The starting design is an 89-residue minibinder modelled against a polymer-forming cytoskeletal protein from a Bdellovibrionales bacterium.

Target sequence: MVREVSFPTLIAEATRLAGDVTFSSTAHVFGVVEGDVLQHALEPLQVGKSGWIHGNIRSQGTVVIEGRVDGDVVSTTRIQLLPTATVRGRLQAPSIQIRAGAIFEGEMQMSAGLARPVLKAAA

Starting binder sequence: GPPFEIEEFEEVDGGGRRIFRLRVRLDKGFELSPAELTAIIRAPSGDEDLEFRFVDGPGEVEYVIDLKNREAMRRMREFIERMLEERQR

Folding the sequences together gives this model.
């Protein structure tokens, strides 16, 4: 077999996790997470329409929200709230997109982001 | 005088889509507060997408706001301008 298949992590709609979750690649959350979500990847984290995160999100990639987040959302890249999103908490990122219809209750803080996340000569 | 500047830009992106952009420049120390940022997001401009970017410079900060059309850009500019002018009363 000569081809590689890469699969994103999926937390399915009927799943409920209690505790903190760490992702190292693309992740889609359609279930419930009661705890903090940490993503050490530039690939996106998506909170699907049925997804509910009761806790804080910290990500190095784009956080795309269609579902519900009760907590702070912090990205070093970008936060995108789609029309069905409901977020209660603080948003912090260098780039924030809010689509018409999204519900946001809380404060927005624009950070400088990573000016040059990787800037050095090859050793 | 007020330590702010608002510029309007129109351009075409790589996909041929017209972009209507505000650039709000403020001296350091006069950054938009969380309340002000929230007000901008909730401004009564209809059901419109909004994209907001922050650029931190050596003596100033910039907020770059992309809007879907010229009318939306003009309304947002007027809203922000009034908001910033009221700071100085």
């Amino acid at each position: 077999m000569v081809r590689e298949v890469s699969f994103p992590t999926l937390i399915a709609e009927a799943t409920r996790l209690a505790g903190d979750v760490t992702f190292s690649s693309t992740a889609h959350v359609f279930g419930v997470v009661e705890g903090d979500v940490l993503q050490h990847a530039l690939e996106p984290l998506q909170v699907g329409k049925s997804g509910w995160i009761h806790g804080n999100i910290r990500s190095q990639g784009t956080v795309v929200i269609e579902g519900r987040v009760d907590g702070d959302v912090v990205s070093t890249t970008r936060i995108q709230l789609l029309p069905t999103a409901t977020v209660r908490g603080r948003l912090q990122a260098p780039s924030i997109q809010i689509r018409a219809g999204a519900i946001f209750e809380g404060e927005m803080q624009m950070s400088a982001g990573l000016a040059r996340p990787v800037l050095k000569a090859a050793a | 005088g007020p330590p702010f500047e608002i510029e309007e830009f129109e351009e075409v992106d790589g996909g041929g889509r017209r972009i209507f952009r505000l650039r709000v420049r403020l001296d350091k120390g006069f950054e938009l507060s969380p309340a002000e940022l929230t007000a901008i997001i909730r401004a009564p401009s209809g059901d419109e997408d909004l994209e907001f970017r922050f650029v931190d410079g050596p003596g100033e900060v910039e907020y770059v706001i992309d809007l879907k059309n010229r009318e939306a850009m003009r309304r947002m500019r007027e809203f922000i301008e009034r908001m910033l002018e009221e700071r100085q009363r």

The binder's third strand runs along a strand of the target, with backbone hydrogen bonds from binder L50, F52 and F54 to target I98, I96 and P94. Its first helix lies alongside, and binder L37, I41, F52 and F54 together cover a nonpolar patch formed by target I98, M108 and M110. Binder D49 and E51 form salt bridges with target R99 and R78, respectively, and binder R42 hydrogen-bonds to the backbone of target F104.

Every structure and outcome here comes from computer prediction, and none from laboratory measurement. Each candidate is built from the incumbent, the best design so far, and judged against it.

## Candidate 1: position 50

Swapping L to M at position 50, in the binder's third strand, is predicted to be tolerated, with no clear gain or loss. Both residues make the same backbone hydrogen bond with target I98. Since that bond uses main-chain atoms, another nonpolar side chain of similar size can plausibly leave it undisturbed. The starting design remains the incumbent.

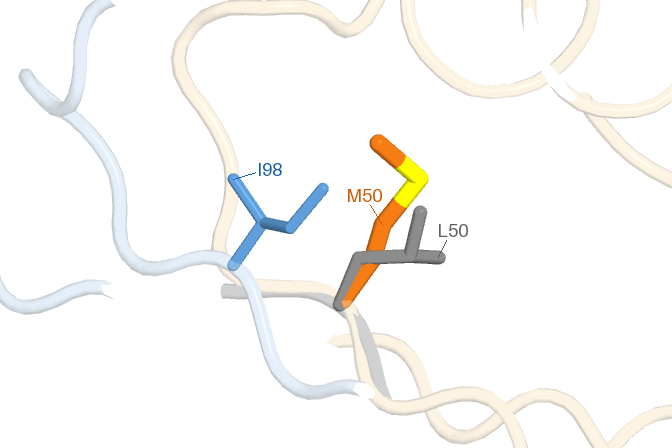
L to M at binder position 50 beside target I98, with the old side chain in gray, the new one in orange and the target in blue. Only one of the repeated predictions is pictured each time, with dashes for its possible hydrogen bonds; the description keeps to bonds found in a majority of the models.

## Candidate 2: positions 34 and 41

Two swaps in the first helix, P to S at position 34 and I to V at position 41, are together predicted to be neutral. Where P34 only grazes target E107 and M108, S34 rests against E107 and hydrogen-bonds to the M108 backbone. The smaller V41 still reaches target I98 and M108.

Elsewhere, binder E51 gains a hydrogen bond to target S95, while L50 loses its backbone bond with target I98 and F52 loses contact with target M108. These gains and losses may cancel. Neither swap is kept.

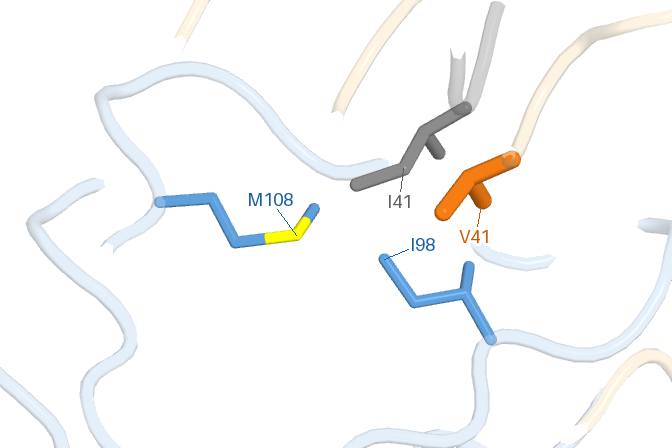
I to V at binder position 41, with target I98 and M108.

## Candidate 3: position 52

F to M at position 52, midway along the third strand, is predicted to be advantageous. F52 pairs with the backbone of target I96 and lies against target M108. M52 preserves both interactions and also reaches target M110. A flexible, unbranched side chain probably fits between these methionines better than a rigid ring, while keeping the site nonpolar. This candidate becomes the incumbent.

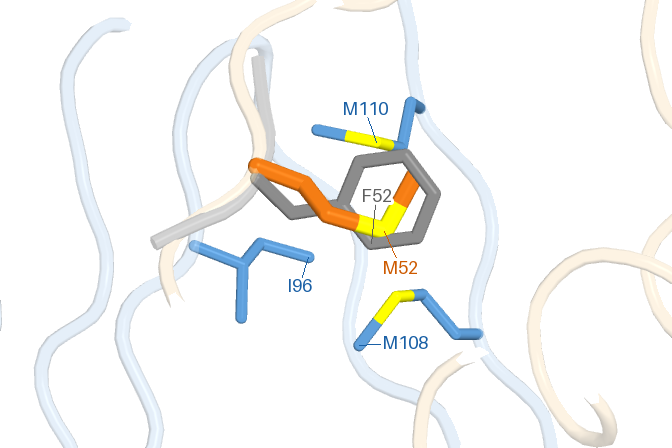
F to M at binder position 52, with target I96, M108 and M110.

## Candidate 4: positions 37 and 50

Combining L to R at position 37 with L to E at position 50 is predicted to be severely damaging. In the incumbent, helix residue L37 sits against target M108, Q109 and M110, and L50 pairs with the backbone of target I98. The candidate has no reliable placement on the target, so its contacts cannot be assigned. A charge against the methionine patch is a likely liability, but the glutamate in the strand could also be responsible. Both swaps are dropped.

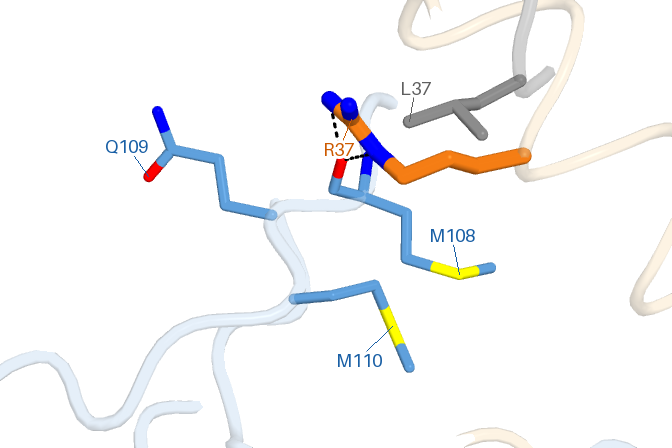
L to R at binder position 37, with target M108, Q109 and M110.

## Candidate 5: positions 37 and 49

L to W at position 37 and D to S at position 49 are jointly predicted to be highly damaging. The binding arrangement becomes uncertain. Tryptophan is nonpolar, but may be too bulky for the space L37 occupies against target M108 through M110.

D49, in the loop before the binder's third strand, lies against target R99, forms a salt bridge with it and hydrogen-bonds to the backbone of target A100. Uncharged serine cannot supply that bridge. Either swap could account for the result, and the incumbent stands.

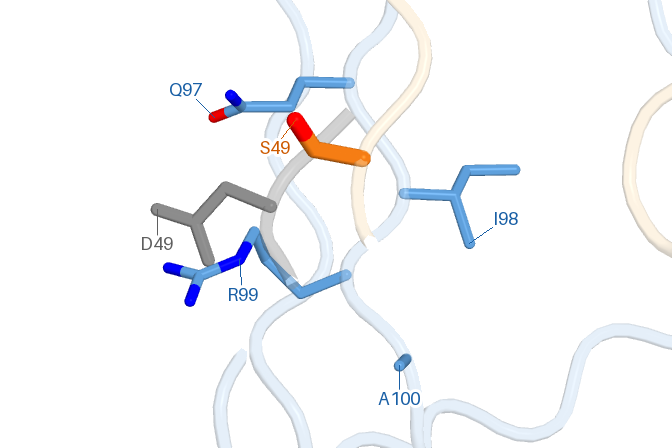
D to S at binder position 49, with target Q97, I98, R99 and A100.

## Candidate 6: positions 49 and 53

With D to K at position 49 and R to L at position 53, the predicted effect is strongly damaging. No dependable model of the complex emerges. Lysine puts a positive charge where D49 pairs with target R99, so repulsion is a reasonable explanation. However, leucine also replaces the long, polar strand residue that rests on target S95, and its share of the loss is unknown. The candidate is discarded.

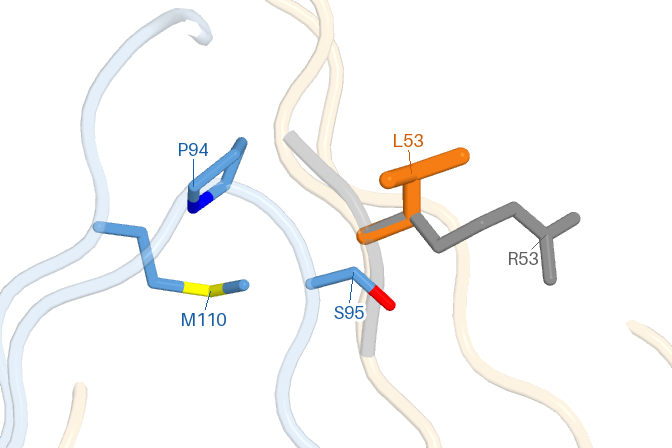
R to L at binder position 53, overlaid on the earlier design's pose, with target P94, S95 and M110.

## Candidate 7: position 54

The swap of F to W at position 54 is predicted to be damaging. In the incumbent, this third-strand residue makes a backbone hydrogen bond with target P94 and nestles against P94, M110, S111 and A112. W54 retains the bond and the contacts with M110 and S111, but no longer packs against P94 or A112. The larger ring system appears to fit this end of the site less closely. F54 stays.

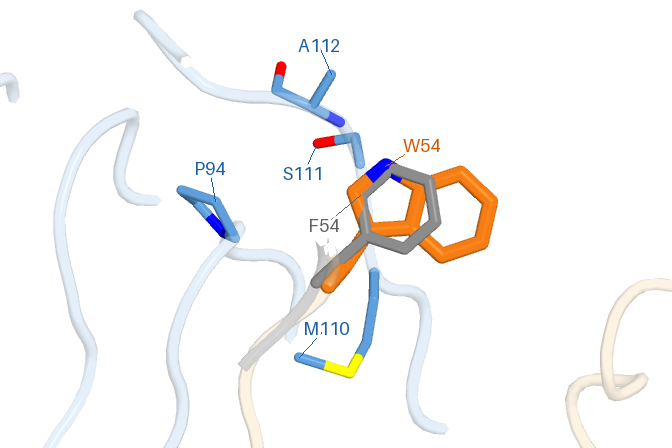
F to W at binder position 54, with target P94, M110, S111 and A112.

## Candidate 8: positions 50 and 51

Adjacent swaps in the third strand, L to F at position 50 and E to I at position 51, are predicted to be very damaging. The binder can no longer be positioned with confidence. E51 forms a salt bridge with target R78 and lies against target Q97, and isoleucine removes the charge that bridge requires. Phenylalanine may also crowd the strand where it pairs with target I98. The two effects cannot be separated, and neither swap is retained.

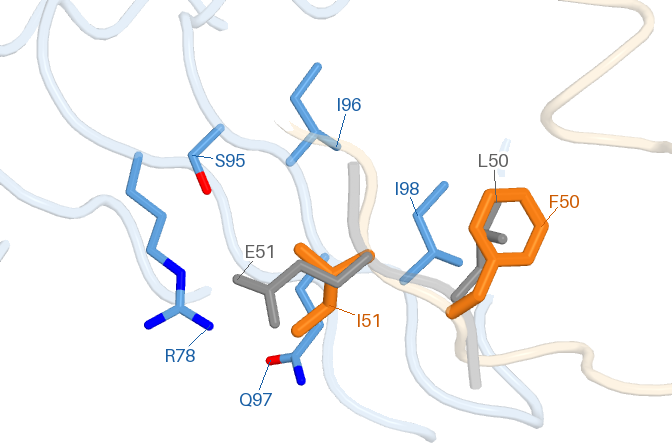
L to F at binder position 50 and E to I at position 51, overlaid on the earlier design's pose, with target R78 and S95 through I98.

## Candidate 9: positions 37 and 49

L to Y at position 37, paired with D to T at position 49, is predicted to be heavily damaging. Again there is no trustworthy bound arrangement. Tyrosine brings a large ring and a hydroxyl to the site beside target M108 and M110, while threonine gives up the charge pairing with target R99.

The pattern resembles candidate 5 and suggests a need for a compact nonpolar residue at 37, an acid at 49, or both. Neither position has been varied alone. The incumbent is unchanged.

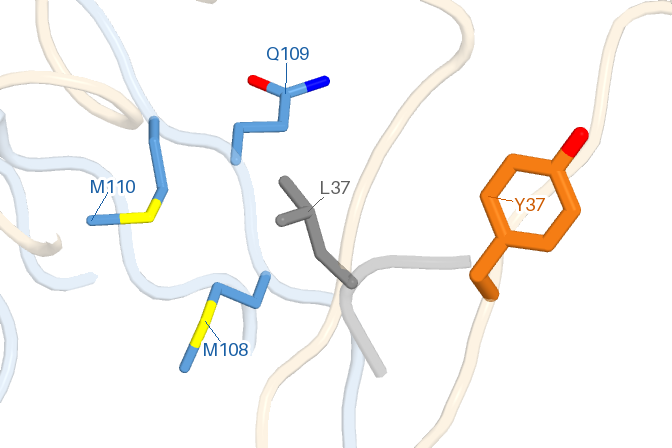
L to Y at binder position 37, overlaid on the earlier design's pose, with target M108, Q109 and M110.

## Candidate 10: position 50

On its own, L to V at position 50 is predicted to be advantageous. The backbone hydrogen bond with target I98 is present before and after, so the contacts do not explain the gain. One possibility is that valine, which branches at its beta carbon, favors the extended backbone needed for strand pairing. That would also fit the lack of benefit from methionine in candidate 1. V50 joins M52 in the new incumbent.

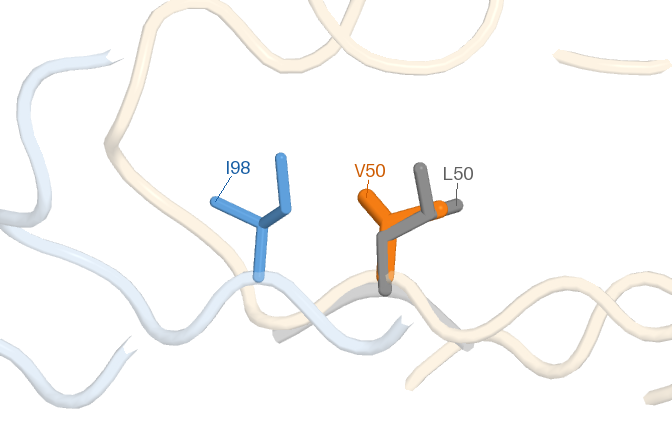
L to V at binder position 50 beside target I98, with the old binder overlaid on the new pose.

## Candidate 11: position 52

Changing M to Q at position 52 is predicted to be severely damaging. M52 pairs with the backbone of target I96 and fits against target M108 and M110, whereas the glutamine candidate has no convincing placement. The two side chains are similar in length, which points to polarity as the cause: an amide would find few hydrogen-bond partners among these methionines. Nonpolar F and M both support a modelled interface here. M52 is retained.

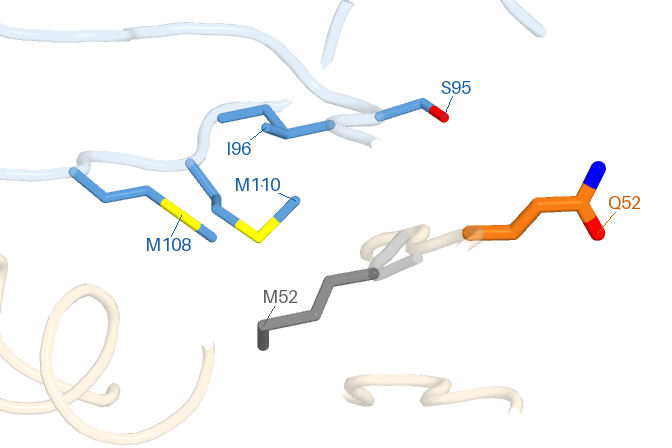
M to Q at binder position 52, overlaid on the earlier design's pose, with target S95, I96, M108 and M110.

## Candidate 12: positions 42 and 50

R to K at position 42 together with V to I at position 50 is predicted to be advantageous. In the incumbent, R42 extends from the first helix to hydrogen-bond with the backbones of target F104 and G106. K42 keeps the bond to G106 and now lies against F104. I50 maintains the pairing with target I98, and binder E51 gains a hydrogen bond to target S95.

Lysine offers a hydrocarbon stem for packing as well as a donor at its tip, and isoleucine preserves beta branching. Either or both may help. The pair is carried into the new incumbent.

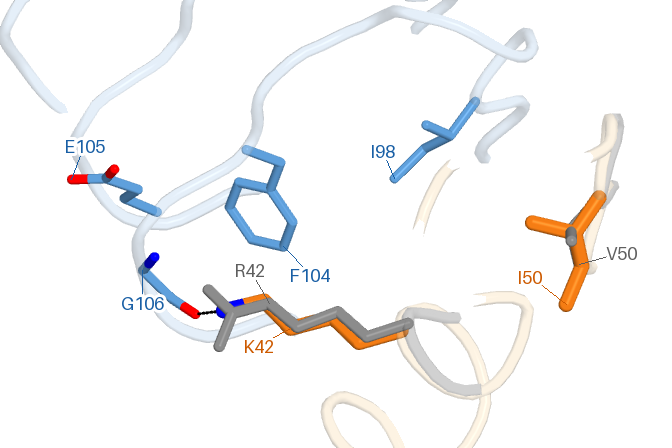
R to K at binder position 42 and V to I at position 50, with target I98, F104, E105 and G106.

## Candidate 13: position 42

A damaging effect is predicted for K to V at position 42. Valine still contacts target F104, but its short hydrocarbon side chain cannot make the hydrogen bond to the backbone of target G106. This suggests that packing alone is not enough here, and that the long donor side chain shared by lysine and arginine contributes. The incumbent keeps K42.

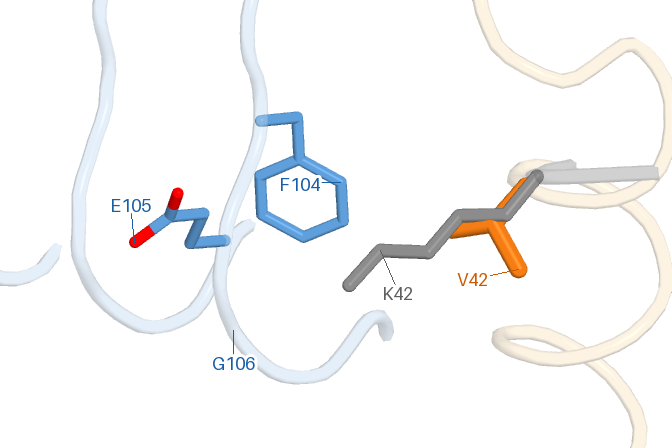
K to V at binder position 42, with target F104, E105 and G106.

## Candidate 14: positions 42 and 54

The combination of K to E at position 42 and F to Y at position 54 is predicted to be strongly damaging. E42 makes only glancing contact with target F104 and G106, and its carboxylate cannot donate a hydrogen bond to a backbone carbonyl. Y54 keeps the backbone bond with target P94 and the contact with M110, but loses S111 and A112.

Both changes echo the single swaps at these positions, although their separate contributions are unresolved. Neither is adopted.

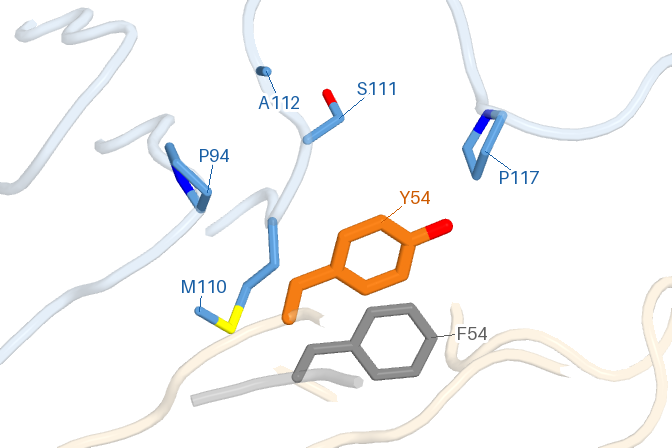
F to Y at binder position 54, with target P94, M110, S111, A112 and P117.

## Candidate 15: position 53

R to K at position 53 is predicted to be tolerated, ranking about level with the incumbent. Lysine rests on target S95 as arginine does, consistent with the two long, basic side chains being interchangeable here. Neighboring binder E51 loses its hydrogen bond to target S95 without an evident penalty, so that bond seems dispensable. R53 remains in place.

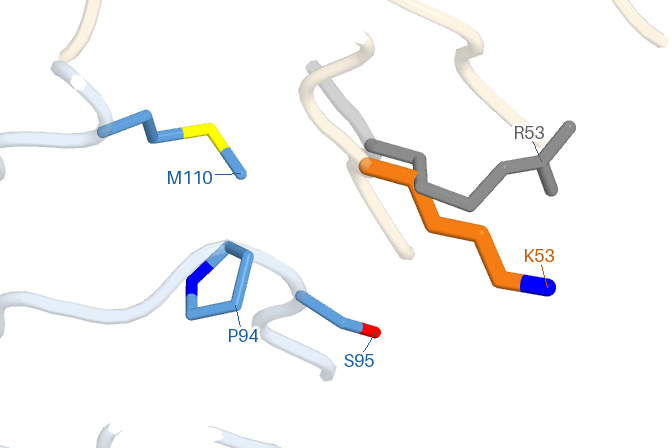
R to K at binder position 53, with target P94, S95 and M110.

## Candidate 16: position 41

In the first helix, I to M at position 41 is predicted to be damaging. I41 fits against target I98, F104 and M108. M41 keeps I98 and M108 but trades F104 for I96, and binder M52 loses its contact with target M108. The longer side chain may intrude on the space M52 uses. That reading fits the tolerance of shorter valine in candidate 2, albeit alongside another swap and with F at 52. The incumbent holds.

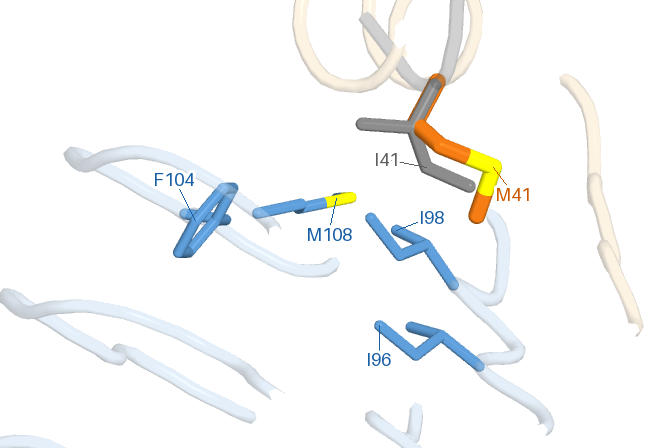
I to M at binder position 41, with target I96, I98, F104 and M108.

## Candidate 17: position 34

For P to N at position 34, the prediction is a tolerated swap with essentially no effect. Both residues lie against target E107 and Q109. Together with the serine in candidate 2, this suggests that the position accepts several small side chains. The incumbent keeps P34.

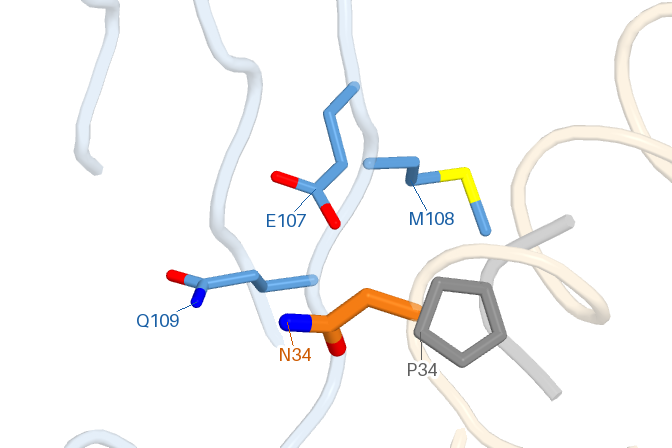
P to N at binder position 34, with target E107, M108 and Q109.

## The final design

The best design is candidate 12, which differs from the start by R to K at position 42, L to I at position 50 and F to M at position 52. It ranks far above the starting design, and its interface is predicted with confidence.

Final binder sequence: GPPFEIEEFEEVDGGGRRIFRLRVRLDKGFELSPAELTAIIKAPSGDEDIEMRFVDGPGEVEYVIDLKNREAMRRMREFIERMLEERQR

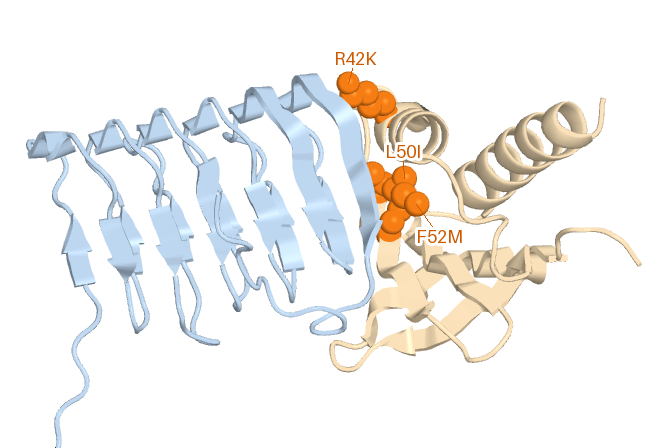
The whole final complex, with the target in pale blue, the binder in pale orange and the side chains that differ from the start as orange spheres.

## What the target favors

The predictions favor a binder strand that pairs with target P94, I96 and I98, beside a helix that helps cover target I98, F104, M108 and M110. In the final model, binder T38 and G46 add hydrogen bonds to the backbones of target M108 and G101, though neither position is varied.

Along the strand, the preference is for beta-branched V or I at 50, flexible nonpolar M at 52 and F at 54. In the helix, it is for I at 41 and a long, basic donor such as K at 42, reaching the target backbone around G106. L37 and the acids D49 and E51, which pair with target R99 and R78, are best retained, although the evidence for them comes only from double swaps. Position 34 appears permissive, and 53 accepts R or K.

The predictions argue most directly against polar Q at 52, a bulkier W at 54, a longer M at 41 and a short nonpolar V at 42. With less certainty, they also disfavor charged or aromatic residues at 37 and 50, an acid at 42, Y at 54 and the loss of either salt bridge.